How does a small helical protein grip a surface that mixes exposed aromatic rings with glutamines, lysines and arginines? It must cover the nonpolar patches while compensating polar groups for the water they lose. That is the problem posed by our target, a bacterial YgjP-like metallopeptidase domain-containing protein. All structures and binding outcomes here are computed; none comes from an assay.

Target sequence: MTIVIYSPGYPKVEISSNTHINLYVKPESNAAQRQQVIISWYRQQLKQQIPPLIAKWEPNMGVKVEDWGVKLMRTKWGTCNIQAKRIWLNLELAKKDPQCLEYIVVHEMVHLLERNHGDRFVSLMNKFLPHWKSSQADLNRSPLGS

Starting binder: GAKEEKKAFKNFLKIAYKLLKDLKKAMKELKKKGEDVDLYNFLLYAWIYVDRLIDEQKQIYWAKQGDPAALEFQ

Modelled complex:
Amino acid sequence: MTIVIYSPGYPKVEISSNTHINLYVKPESNAAQRQQVIISWYRQQLKQQIPPLIAKWEPNMGVKVEDWGVKLMRTKWGTCNIQAKRIWLNLELAKKDPQCLEYIVVHEMVHLLERNHGDRFVSLMNKFLPHWKSSQADLNRSPLGS
Amino acid sequence: GAKEEKKAFKNFLKIAYKLLKDLKKAMKELKKKGEDVDLYNFLLYAWIYVDRLIDEQKQIYWAKQGDPAALEFQ
Repeated sequence: MTIVIYSPGYPKVEISSNTHINLYVKPESNAAQRQQVIISWYRQQLKQQIPPLIAKWEPNMGVKVEDWGVKLMRTKWGTCNIQAKRIWLNLELAKKDPQCLEYIVVHEMVHLLERNHGDRFVSLMNKFLPHWKSSQADLNRSPLGS
Repeated sequence: GAKEEKKAFKNFLKIAYKLLKDLKKAMKELKKKGEDVDLYNFLLYAWIYVDRLIDEQKQIYWAKQGDPAALEFQ
């Protein structure tokens, strides 16, 4: 939930609580401009977190991620194009605890080792991220239903 | 052809990421010196535009390469 604070100073976005952010903007901003700042802030949070996570997990799994992207997805938290070694992450992950982002990054990277969600996939998830089911449960409480 | 398109895409990304970095640097300098809030705001919206353009161009290019996830827009 975003709290708008009109200010003549430099614009900024900051976390005010677990569920709220403060958006500082000049009084003459319109609704579209304010939304652009908020969405851009969420996008930047993810773009700062994703590269270190990929770099952390690549050597652990023995895989290479060739490309990644962030976009708003209607029905999925992430996807993996296995042939291209490309992963997409949902912009909505910016609103979740950082462990949820790590879970999805690991989940999509494990697809580079195992395409299907069978026993081997679960075994790999248990190996790399033993507590992954708690993050899955947190995400399942989301409107996306991933 | 496809090689020229890939080269153009990679070059676009290189230029765009440099521009994002330069815009942030300029904004940081203005804020550090306590200068020109209006210029800072202009640079912020330019930064937002370029950042969004990067993501949009990735989606366009990878959709052309047949990535099903790139075709799933919001």

The binder has two helices and a trailing loop. Each design is compared with the template, the best binder so far, from which it is made.

## Design 1: V37P

What does V37P do at the start of helix 2?

Result: Predicted affinity holds steady, and the template stays. Like valine, proline rests against the target's Gly9 and Tyr10. Proline often disrupts helices, but a first turn can usually accommodate it.

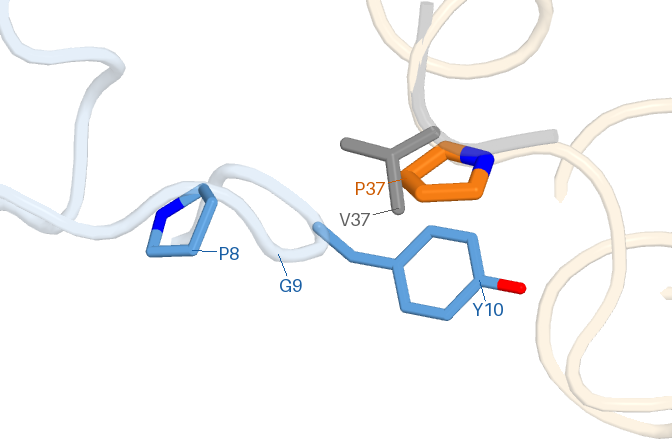
V37P beside target Gly9 and Tyr10, with the old side chain gray, the new one orange and target residues blue. Each close-up shows one of several predicted models, with close polar atoms joined by dashes; the text counts only contacts that most of the models share.

## Design 2: W47F

What if W47F shrinks an aromatic side chain on helix 2?

Result: Predicted affinity rises, and this becomes the template. Both rings lie against target Gln44, which now also hydrogen-bonds to binder Asp51. The smaller ring may leave room for that pairing.

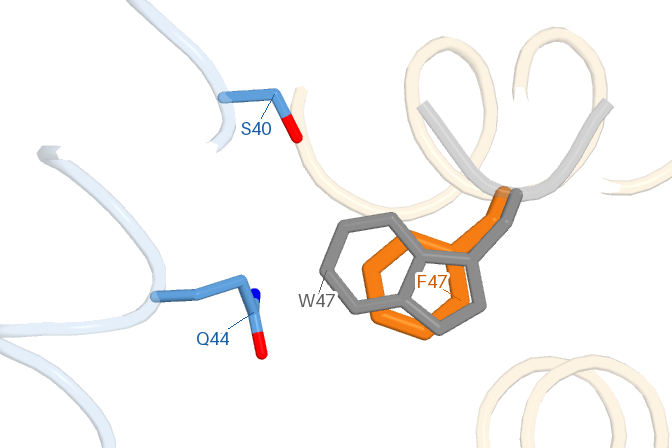
W47F with target Ser40 and Gln44.

## Design 3: L71E

How does the trailing loop respond to a charge, L71E?

Result: Predicted affinity rises, so the replacement is kept. Leucine only grazes target Lys71; in a shifted pose, glutamate brushes target Lys76, His111 and His117, while binder Ala69 loses its contacts. An acid may suit these basic surroundings, though such light contacts explain little.

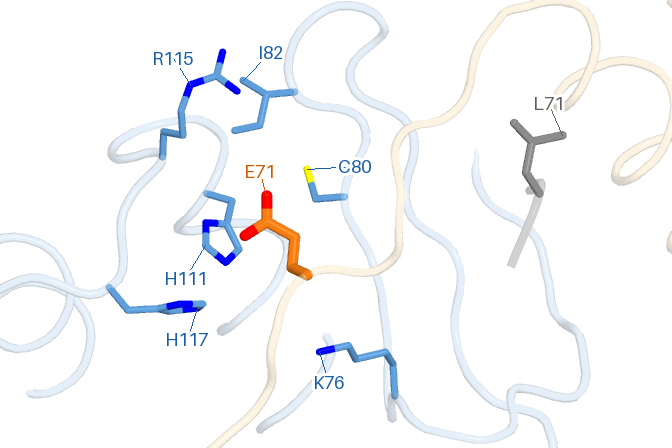
L71E near target Lys76, His111 and His117, with the old binder laid onto the new pose.

## Design 4: V37L

Does extra bulk, V37L, matter where helix 2 begins?

Result: Predicted affinity is about the same, and valine stays. Leucine covers the same target Gly9 and Tyr10, while binder Asn41 parts from target Lys26 at no evident cost.

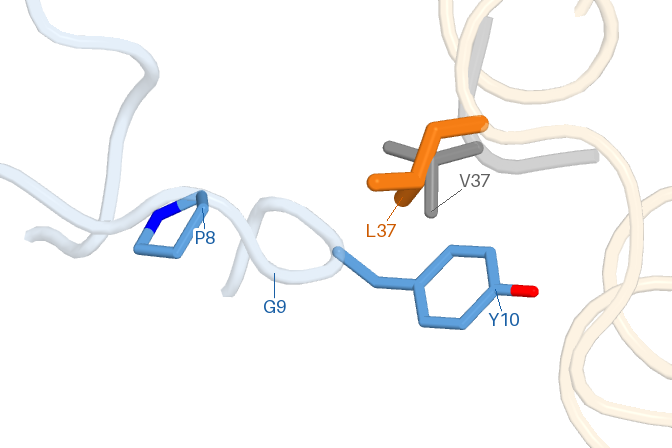
V37L with target Pro8, Gly9 and Tyr10.

## Design 5: K31E

What comes of reversing a charge on helix 1 with K31E?

Result: There is no clear change in predicted affinity, and the template stands. Either residue leans on target Tyr10, probably through the methylene groups both possess.

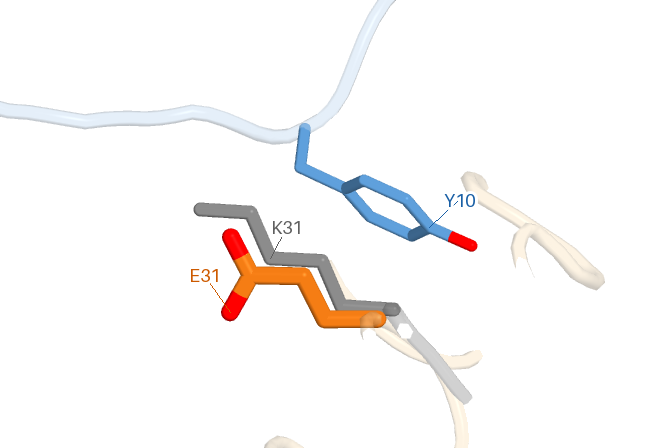
K31E beside target Tyr10.

## Design 6: V37S and Y45F

What happens when helix 2 gains one hydroxyl through V37S and sheds another through Y45F?

Result: Predicted affinity falls, and neither is kept. Ser37 retains valine's contacts and adds hydrogen bonds to the target's Lys26 and Pro8 backbone. Phe45, like tyrosine, meets target Gln33 and Val37. New hydrogen bonds may not repay the cost of displacing water, but either replacement could be responsible.

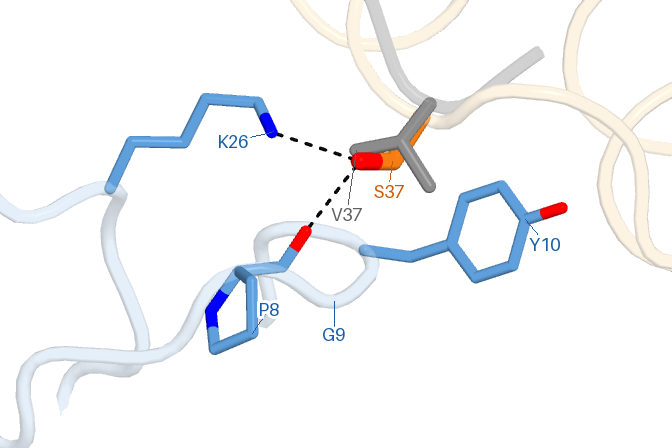
V37S with target Pro8, Gly9, Tyr10 and Lys26.

## Design 7: Q59L

How does a nonpolar replacement, Q59L, fare late in helix 2?

Result: Predicted affinity stays level, so the template is unchanged. Glutamine touches target Lys71 and Trp88, leucine only Lys71. The pose shifts, and new trailing-loop contacts with target Met73, Arg74 and Trp88 may compensate.

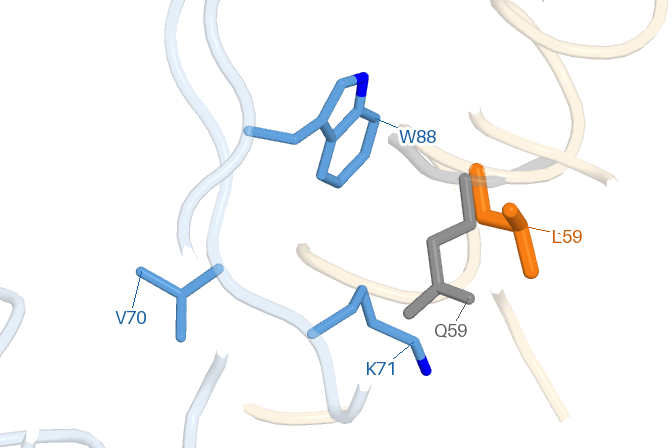
Q59L with target Val70, Lys71 and Trp88.

## Design 8: E56K and Q59H

What about E56K and Q59H together in that stretch?

Result: Predicted affinity rises, and both enter the template. His59 keeps glutamine's contact with target Trp88 and makes a hydrogen bond to target Lys71. Nearby, binder Lys58 gains a salt bridge to target Asp67, and new hydrogen bonds join binder Asp51's backbone to target Lys47 and binder Asp55 to target Val70's backbone. Position 56 has no lasting contact before or after, yet its charge could matter, so the credit belongs to the pair.

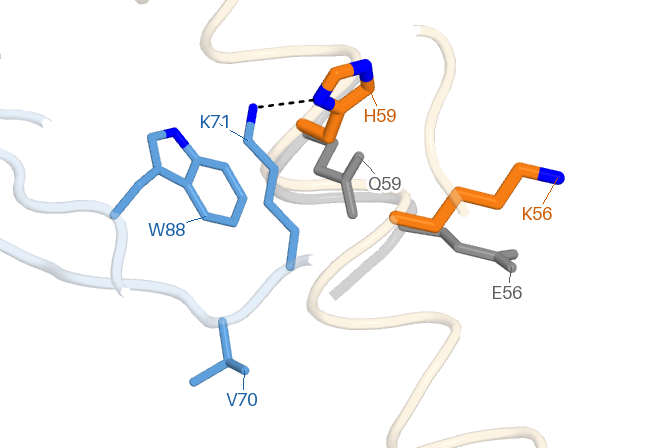
Q59H and E56K, with target Val70, Lys71 and Trp88.

## Design 9: R52E

What follows from a charge reversal midway along helix 2, R52E?

Result: Predicted affinity falls, and arginine stays. Arg52 lies against target Arg43 despite their like charges, whereas glutamate forms a salt bridge with it. However, the hydrogen bonds just gained by binder Asp51 and Asp55 disappear, which may outweigh the bridge.

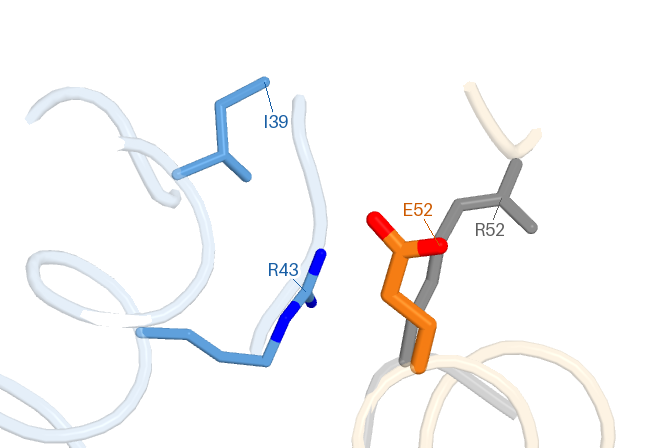
R52E with target Ile39 and Arg43.

## Design 10: Q65H

How does Q65H play out at the end of helix 2?

Result: Predicted affinity falls sharply, and the template stands. Gln65's backbone hydrogen-bonds to target Arg86, while histidine finds no stable partner. The same Asp51 and Asp55 bonds go too, suggesting a disturbance along the binder's helix.

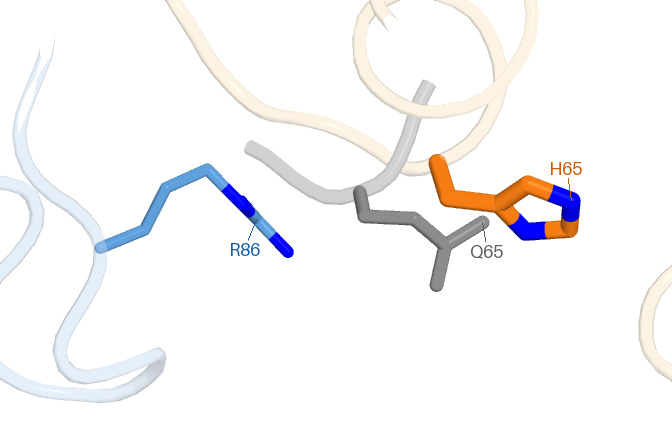
Q65H beside target Arg86.

## Design 11: Y45N and D51L

What if helix 2 trades a ring for an amide, Y45N, and an acid for a hydrocarbon, D51L?

Result: A large fall in predicted affinity rules out the pair. In the template, Tyr45 covers target Gln33 and Val37, and Asp51 engages target Arg43, Gln44 and Lys47. The variant cannot be placed reliably, so its contacts are unknown; losing either the ring or the charge could hurt.

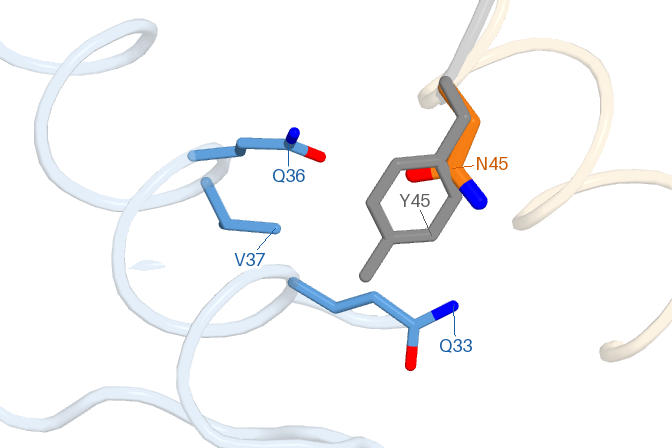
Y45N laid onto the template's pose, with target Gln33, Gln36 and Val37.

## Design 12: I48N and Q74E

What do I48N in helix 2 and Q74E at the binder's tip do together?

Result: Predicted affinity falls steeply, and both are dropped. Ile48 spans target Gln36, Val37 and Ser40; asparagine reaches only Ser40, and binder Tyr45 loses its packing. Glu74 exchanges target Leu72 for Leu91 and a salt bridge to Arg43. The lost nonpolar cover is a plausible cause, though it is not isolated.

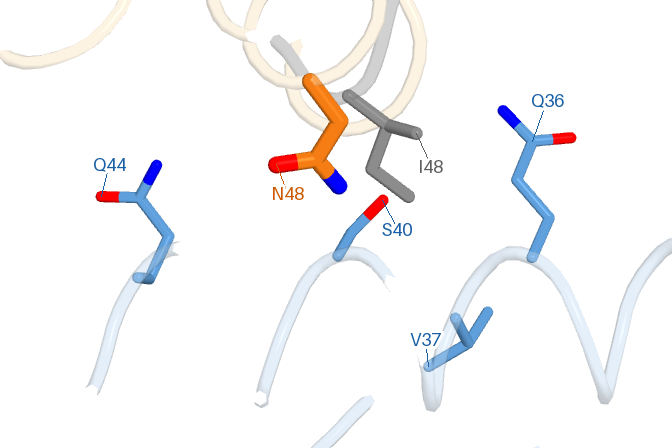
I48N with target Gln36, Val37 and Ser40.

## Design 13: K31E

Does K31E on helix 1 behave differently in the present template?

Result: Again predicted affinity hardly moves, and lysine remains. Contact with target Tyr10 survives with either charge.

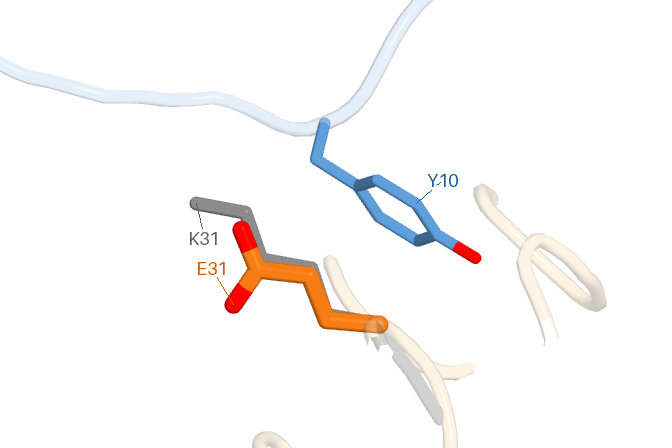
K31E with target Tyr10.

## Design 14: E71Y

How does an aromatic ring, E71Y, fare in the trailing loop?

Result: Predicted affinity falls, so glutamate stays. In this template, Glu71 lies against target Met73 and Arg74 and hydrogen-bonds to the latter's backbone. Tyrosine holds no steady contact, and binder Asp51, Asp55 and Lys58 lose the bonds gained in design 8. Glutamate may help tether the loop.

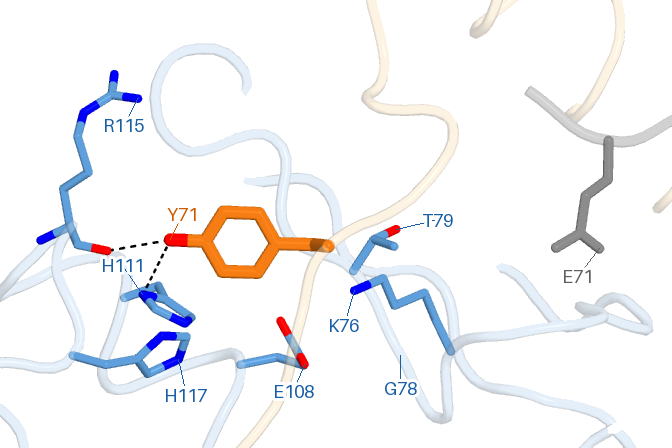
E71Y near target Lys76, Thr79 and His111, with the old binder laid onto the new pose.

## Design 15: F47H and E71F

What about F47H in helix 2 combined with E71F in the loop?

Result: Predicted affinity falls a long way, and neither is adopted. His47 only skims target Gln44, where phenylalanine sits snugly. Phe71 keeps target Met73 but loses Arg74, and binder Asp55 leaves target Val70. Both replacements may contribute.

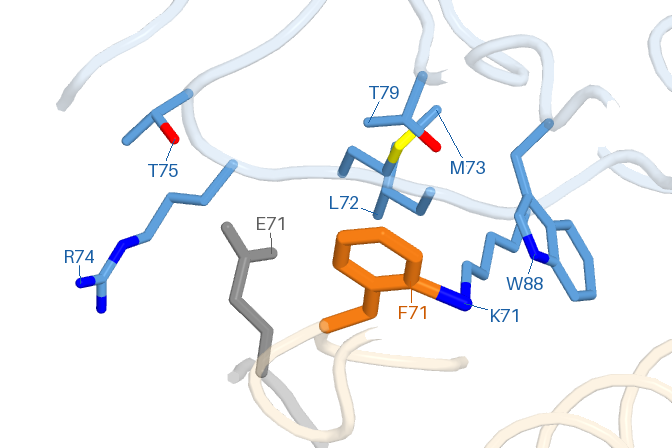
E71F with target Met73, Arg74 and neighbouring residues.

## Design 16: G66Q

What happens when G66Q adds a side chain just past helix 2?

Result: Predicted affinity falls greatly, and glycine stays. Glycine lightly touches target Asn81; glutamine has no persistent contact. The pose shifts, and binder Asp51 and Asp55 lose hydrogen bonds. Perhaps the turn needs backbone angles that glycine adopts most easily.

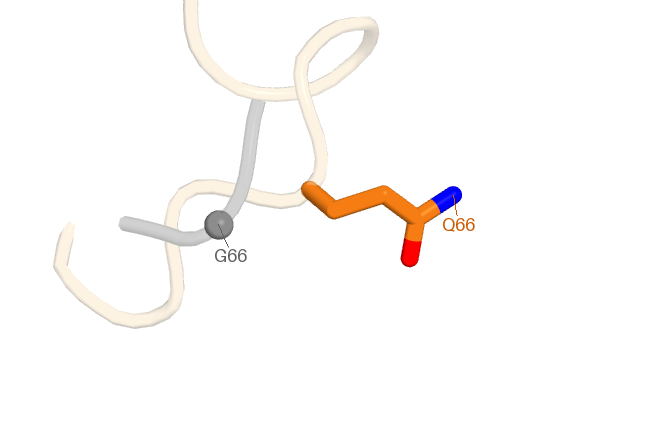
G66Q, with no target residue close enough to draw.

## What this target wants

The best binder is design 8, carrying W47F, E56K, Q59H and L71E, with predicted affinity far above that of the start.

Final sequence: GAKEEKKAFKNFLKIAYKLLKDLKKAMKELKKKGEDVDLYNFLLYAFIYVDRLIDKQKHIYWAKQGDPAAEEFQ

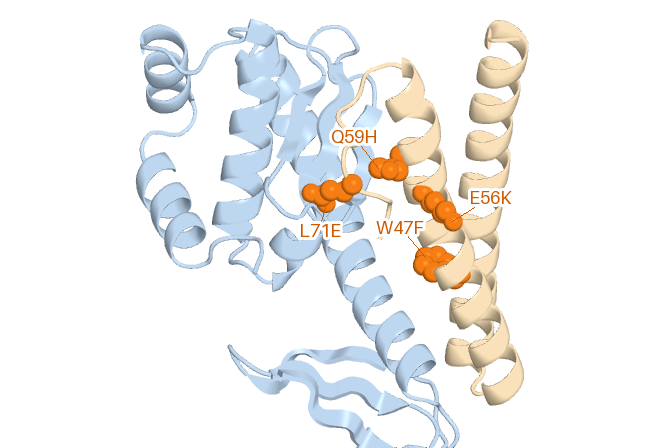
The final complex, with the target pale blue, the binder pale orange and side chains that differ from the start as orange spheres.

The predictions favor an interface carried by the binder's second helix. Tyr45 and Ile48 supply nonpolar cover around target Val37, Phe47 meets target Gln44, and Trp62 lies against target Trp68 and Trp88. Acidic Asp51 and Asp55 face the target's Arg43 and Lys47, while Lys58 pairs with target Asp67. Histidine at binder position 59 is favored together with lysine at 56, as are glycine at 66 and glutamate at 71 in the loop.

Around target Tyr10, binder position 31 tolerates either charge, and 37 accepts valine, proline or leucine. The predictions disfavor histidine at 65, glutamine at 66, aromatic rings at 71, and the combinations that put small or polar side chains at 45, 47 or 48 in place of the larger hydrophobic ones. They also disfavor glutamate at 52, where a new salt bridge comes with the loss of neighbouring hydrogen bonds.